# Mutating a nanobody against a MaoC-like protein

The target is a MaoC-like domain-containing protein from Colwelliaceae.

Target sequence: MSDVISESALKSAKTEKNQKIYWDELKEGEQFSYGHYQVSEHENIDFAKRYDPMEFHVDPEKAKLSPIGALCASGIHTLGIMQRLTFDNIYTNWHIVAGRELRKCQFRLPVFVDDCLTVNMTIAKLSVDTRSDRGNAELTFDVKNAKGKTVLEVEGEIVLQRFPSI

Starting nanobody, numbered sequentially rather than by an antibody scheme: EVQLVESGGGLVQPGGSLTLSCAASGSTFIPKSMAWYRQAPGKKRELVAGILSDGRTRYADSVKGRFTISRDNAKNSVYLQMNSLRAEDTAVYYCAVRVTLSTSELHWGQGTLVTVSS

Backbone model:
Amino acid sequence: MSDVISESALKSAKTEKNQKIYWDELKEGEQFSYGHYQVSEHENIDFAKRYDPMEFHVDPEKAKLSPIGALCASGIHTLGIMQRLTFDNIYTNWHIVAGRELRKCQFRLPVFVDDCLTVNMTIAKLSVDTRSDRGNAELTFDVKNAKGKTVLEVEGEIVLQRFPSI
Amino acid sequence: EVQLVESGGGLVQPGGSLTLSCAASGSTFIPKSMAWYRQAPGKKRELVAGILSDGRTRYADSVKGRFTISRDNAKNSVYLQMNSLRAEDTAVYYCAVRVTLSTSELHWGQGTLVTVSS
């Protein structure tokens, strides 16, 4: 009975069936939508205490008195959430070599506790890298809350492996 | 839902030729890339040949110069012309296609057996 299903055989079969995506398979203008991510009060405060301890990010009572009017996530936290969602849905499937740049990062609206975030990503531009075995992808990101409003816009660039020739 | 049907496998003597074909159905998409893989008994499934939507190809070193991959986008089909077959080419050959860039999982056919034996 134990020889019918082996963990090693199952892992081997799954690994052989998955093939990461090379730069050459990407297409300019292709769009992706993924998410969602809900920000709890605990996570909001925990991140902010560690990395961005503005009182309107860490203290709900003081946040109520602020111009924002409620506890909200650090903008850096929202950027981290964008990266996590993009990793889980995109980068884990691509032959990524490295991140090269975050160029533009515009914080459009506050992200409130229990808000639910989704990401829209576009492949804006593709170019061959100075290393001939690599390609570059300029990506744009539009992070939206549950009301469909943009909370964060980002422009970045990553480097991928190219389809092996020969 | 994508369905892949391979055909063309069989028994052939060393030095012989076979053409494998794979038709994709159940979708209006043109696959982003198509490929042939093979798996011999006791071995891992390996890439044999791949072709991109723009016609660029790649081949495993063991088959370069003997095998040719091609595609017919109008028929959503991919072909593998196998010439100068050797005993070590004996395997189940699988068609695979990539439909989306949001997963590393490929869509696979059921496989077609190629046996090269005298």

Every structure and outcome here is a prediction, with no measured affinity behind it.

## CDR3 and the hydrophobic patch

Q: Binder L101, in CDR3, nestles among target I21, E25, L26, E30 and F32, while its backbone hydrogen-bonds to target W94. What does the mutation L101M do?

A: It ranks far worse, and the nanobody can no longer be placed reliably on the target. Methionine is also hydrophobic, so the patch may need leucine's compact, branched shape. The starting design remains the template, the best design so far, on which the next step builds.

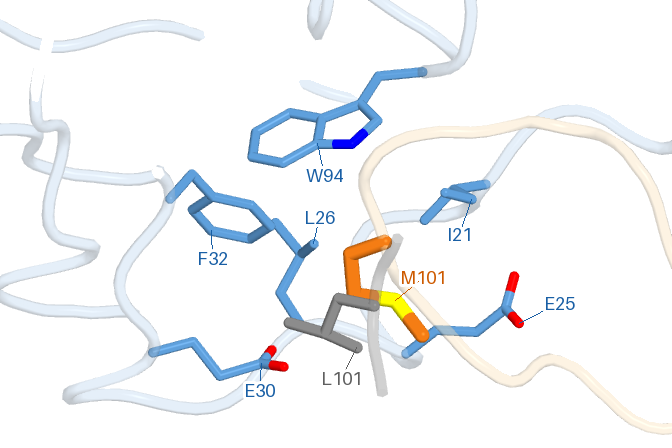
L101M beside target I21, L26, E30 and F32, with the old side chain gray, the new one orange and target residues blue. Throughout, dashed lines are the polar contacts of just the one model drawn; the discussion ignores those that don't recur across predictions.

## CDR2 and the acidic pair

Q: Binder R56 forms a salt bridge with target D24 but lies near the like charge of target R162. Binder Y59 has no stable contact. How do R56P and Y59F fare together?

A: They rank about the same, and neither is kept. P56 makes no lasting contact, F59 grazes target I166, and binder L52 gains contact with target E25. The salt bridge may be worth little, or its loss may be offset by relief from charge repulsion.

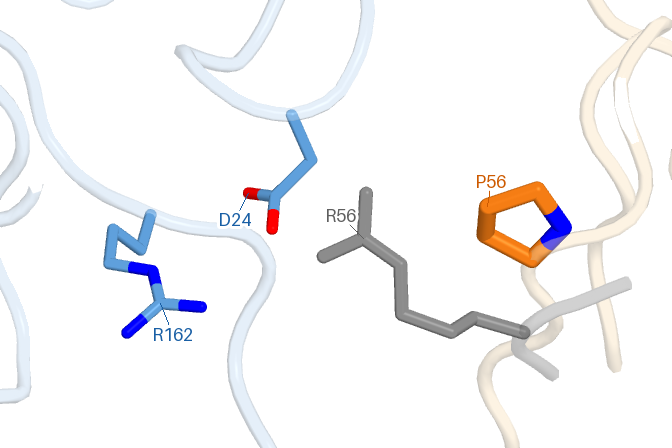
R56P with target D24 and R162.

Q: Binder R58 rests against target F163 and P164. What follows from R58Y?

A: The design ranks better and becomes the template. The pose shifts, setting Y58 against target D24, E25 and F163. Binder L47, L52 and W108 gain contacts with target F163, E25 and Q19, respectively, while L52 leaves F163 and R56 loses its salt bridge. A broad aromatic ring probably fits this surface better than a flexible, charged chain.

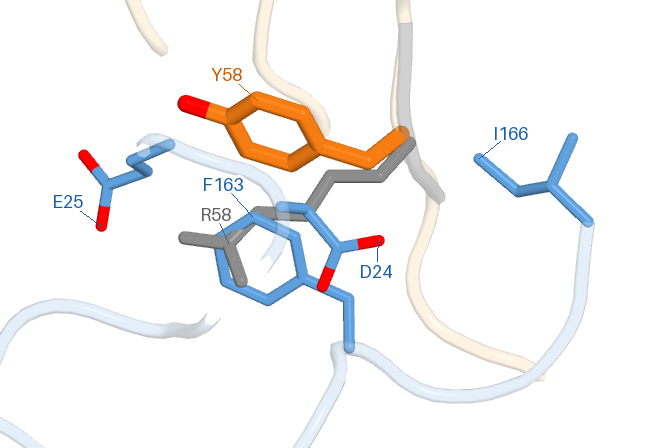
R58Y with target D24, E25 and F163, the old binder laid onto the new pose.

## The loops around target E25

Q: Binder R98 lies against target I21, forms a salt bridge with target E25 and hydrogen-bonds to the backbone of target Q19. What happens with R98W?

A: The mutation is computed to be strongly unfavorable, and no dependable pose emerges. Tryptophan cannot form the salt bridge, and its rigid ring probably fits poorly where arginine reached the backbone. R98 stays.

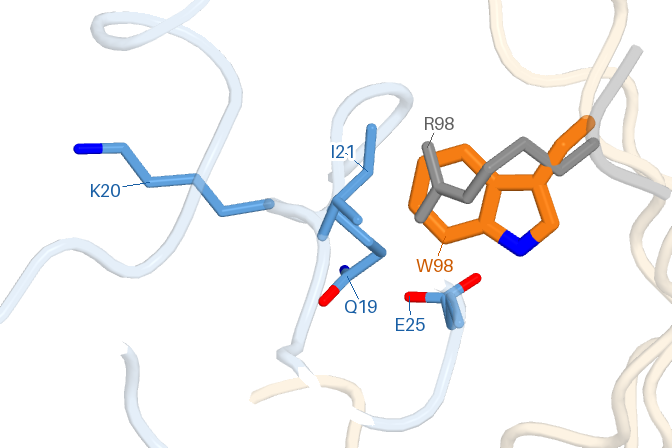
R98W with target Q19, I21 and E25, the variant laid onto the earlier design's pose.

Q: Binder R56 now hydrogen-bonds to the backbone of target L26. How does R56K compare?

A: The ranking is essentially unchanged, and the template keeps arginine. K56 only brushes target D24 and L26, which suggests that the hydrogen bond contributes little.

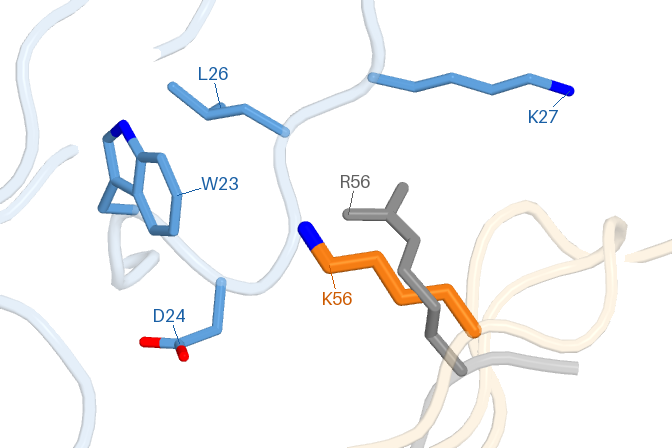
R56K with target W23, D24, L26 and K27.

Q: Binder F29, in CDR1, has no persistent contact with the target. What is the effect of F29S?

A: This step is computed to be about neutral and is not carried forward. S29 also stays clear of the target, although binder W108 loses contact with target Q19. The interface appears not to need this ring.

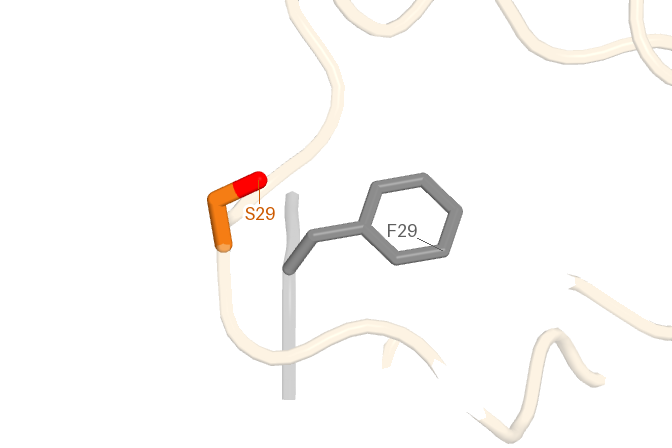
F29S, with no target residue close enough to be drawn.

Q: Binder S33 just reaches target E25, and binder S53 has no regular partner. What comes of S33T with S53T?

A: The pair ranks better, and both enter the template. T33 presses against E25 and hydrogen-bonds to it, while T53 lightly contacts target K27. Binder W108 loses its contact with target Q19 and its hydrogen bond to the backbone of target K17. Threonine's extra methyl may add packing and orient the hydroxyl at position 33, but this step cannot separate the two mutations.

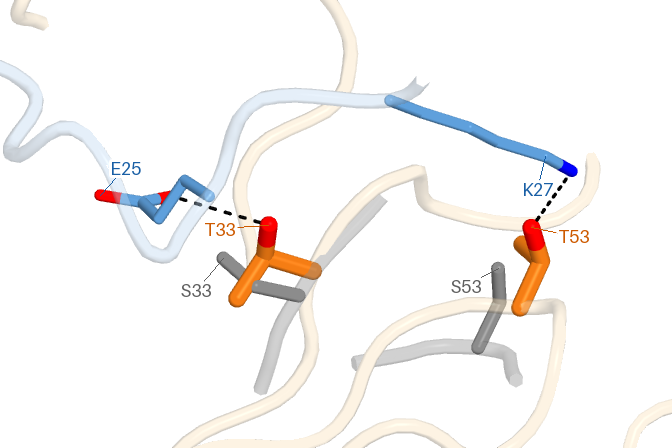
S33T and S53T with target E25 and K27.

## The CDR3 tip and the supporting loops

Q: Binder R56 hydrogen-bonds to the backbones of target D24 and L26, and binder L101 sits among target I21, L26, E30 and F32. Where do R56F and L101Q leave the design?

A: It ranks far worse, with no trustworthy placement, and both are dropped. A polar amide in a largely hydrophobic patch is the likelier cause, since position 56 has tolerated other residues, though phenylalanine could contribute.

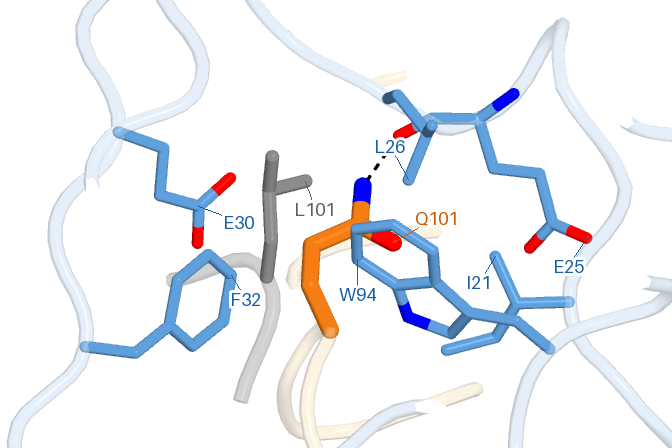
L101Q with target I21, L26, E30 and F32.

Q: Binder S102 and S104 both hydrogen-bond through their backbones to target N93. S104 also fits against target N18 and N93, hydrogen-bonds to N18 and pairs backbones with target Q19. What do S102A and S104R do?

A: Together they are computed to be highly unfavorable, so the template stands. A102 keeps its bond and meets target F32. R104 retains the Q19 pairing and bonds to the backbone of target T92, but loses the bonds to N18 and N93 and approaches the positive target K20. Binder T33 and Y58 also lose packing against target E25. Repulsion and crowding at position 104 plausibly outweigh the added contacts.

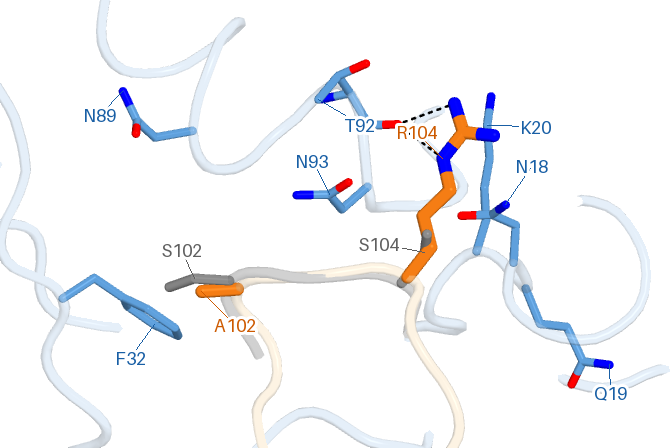
S104R and S102A with target N18, Q19, K20, F32 and N93.

Q: With binder L101 in the hydrophobic patch and binder S104 between target N18 and N93, how does L101Y plus S104M rank?

A: Far worse, and neither is retained. The model finds no convincing pose, so there are no new contacts to interpret. Both side chains grow, and either may overfill its site.

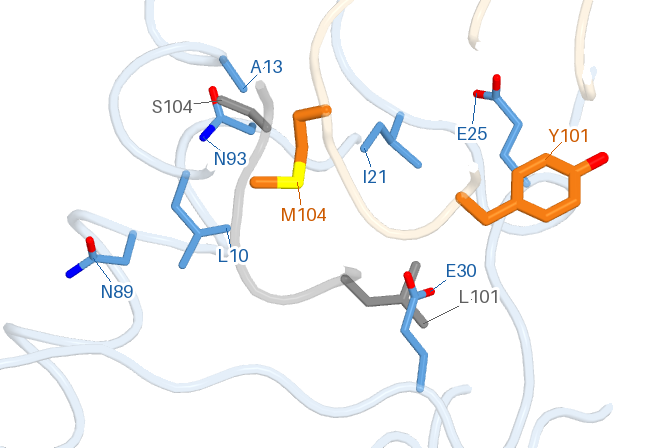
S104M and L101Y with target I21, E25, E30 and N93.

Q: Binder T57 has no stable target contact, and binder S102 holds target N93 through its backbone. What about T57A with S102W?

A: The variant ranks much worse and is set aside. A57 stays out of contact, while W102 keeps the backbone bond and spreads over target F32, S33 and Y34. The pose shifts, costing binder R56 its bond to target L26, Y58 its contact with target E25, and A60 its contact with target F163. The bulky ring may lever the CDR2 side out of position.

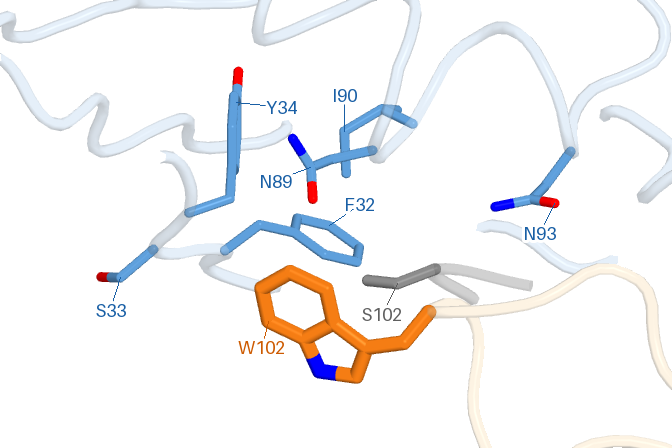
S102W with target F32, S33, Y34 and N93.

Q: Binder T33 hydrogen-bonds to target E25, and binder S104 to target N18, Q19 and N93. What results from T33N and S104L?

A: This step is computed to be very unfavorable and yields no reliable complex, leaving the template as it is. Asparagine may miss threonine's geometry against E25, and leucine puts nonpolar bulk in a polar site. Either could be responsible.

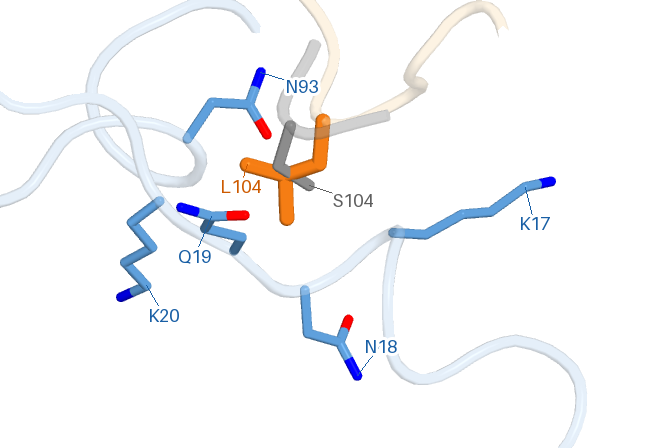
S104L with target N18, Q19, K20 and N93.

## The CDR2 strand and CDR3

Q: In this template, binder Y58 leans on target D24 and E25, and the backbone of binder S102 bonds to target N93. How do Y58K and S102A fare?

A: They rank far worse, with the pose left uncertain, and are not kept. Lysine might seem suited to two acidic neighbors, but the surface probably prefers a ring to a positive charge. A cost from S102A cannot be excluded.

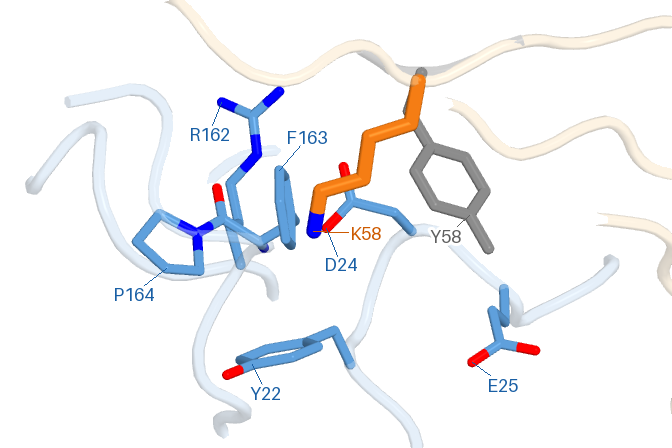
Y58K with target D24, E25 and F163, the variant laid onto the earlier design's pose.

Q: Neither T57 nor V99 of the binder consistently touches the target. What do T57A and V99L change?

A: The pair is computed to be favorable and joins the template. Neither new residue makes a steady contact, so the contacts do not explain the gain. An effect on loop shape is possible. The result also points to S102W as the likely problem in the earlier step containing T57A.

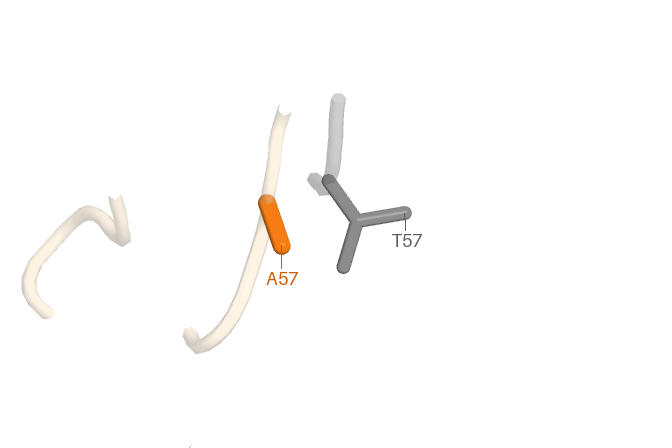
T57A, with no target residue near enough to be drawn.

Q: Binder L101 still lies against target I21, L26, E30 and F32, its backbone bonded to target W94. What does L101N bring?

A: It ranks far worse, so leucine stays. N101 keeps most of those contacts and adds hydrogen bonds to target E30 and the backbone of target E25, but no longer reaches L26. The new bonds probably fail to repay the lost hydrophobic packing and the cost of stripping water from an amide.

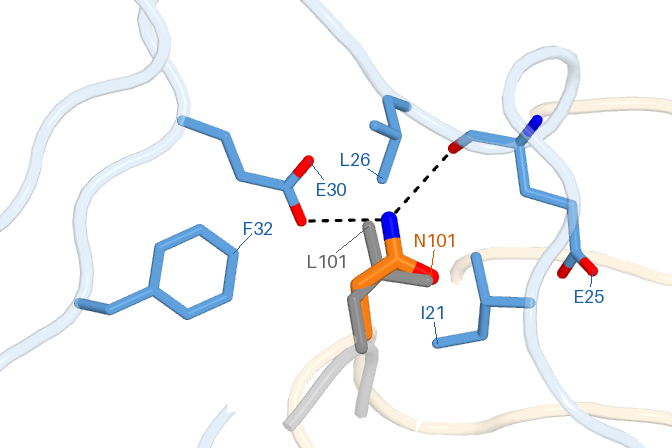
L101N with target I21, E25, L26, E30 and F32.

Q: Binder Y58 now contacts target D24, E25 and F163. What happens when Y58R restores the starting residue?

A: The reversal is computed to be strongly unfavorable, and tyrosine is retained. The pose shifts and R58 touches only F163. Binder R56 loses its bond to the D24 backbone, and binder A60 parts from F163. This supports the idea that the ring seats this whole side of the nanobody.

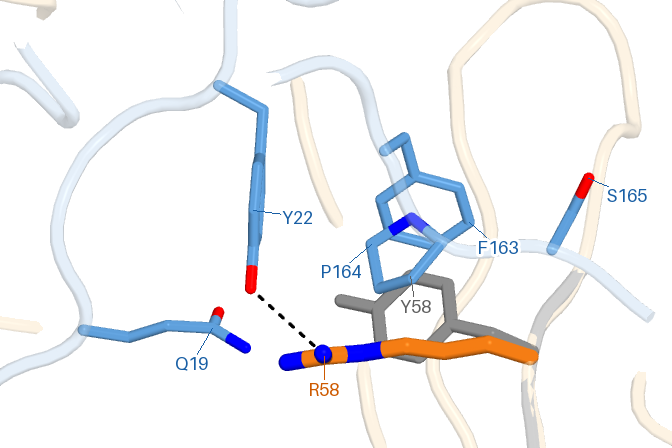
Y58R with target Y22, F163 and P164, the old binder laid onto the new pose.

## The whole interface

The best design carries S33T, S53T, T57A, R58Y and V99L. It ranks far better than the start, and its interface is predicted with moderate confidence.

Final sequence: EVQLVESGGGLVQPGGSLTLSCAASGSTFIPKTMAWYRQAPGKKRELVAGILTDGRAYYADSVKGRFTISRDNAKNSVYLQMNSLRAEDTAVYYCAVRLTLSTSELHWGQGTLVTVSS

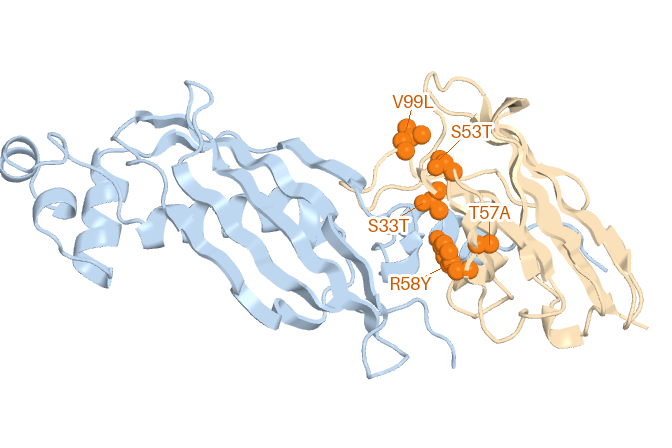
The final complex, with the target pale blue, the binder pale orange and side chains that differ from the start as orange spheres.

The predictions favor three binder anchors: leucine at 101 against target I21, L26 and F32, arginine at 98 paired with target E25, and tyrosine at 58 across target D24, E25 and F163. They also favor threonines at 33 and 53, which in the final model hydrogen-bond to target E25 and K27, and A57 with L99, although both gains come from paired mutations. Binder positions 29 and 56 appear more forgiving.

At binder positions 102 and 104, the predictions favor small serines that let the CDR3 backbone bond to target Q19 and N93, again on evidence from pairs. They argue against bulk at this tip, positive charge beside target K20, a flexible cation at 58, tryptophan at 98, and polar, longer or larger replacements for L101, even where these add contacts.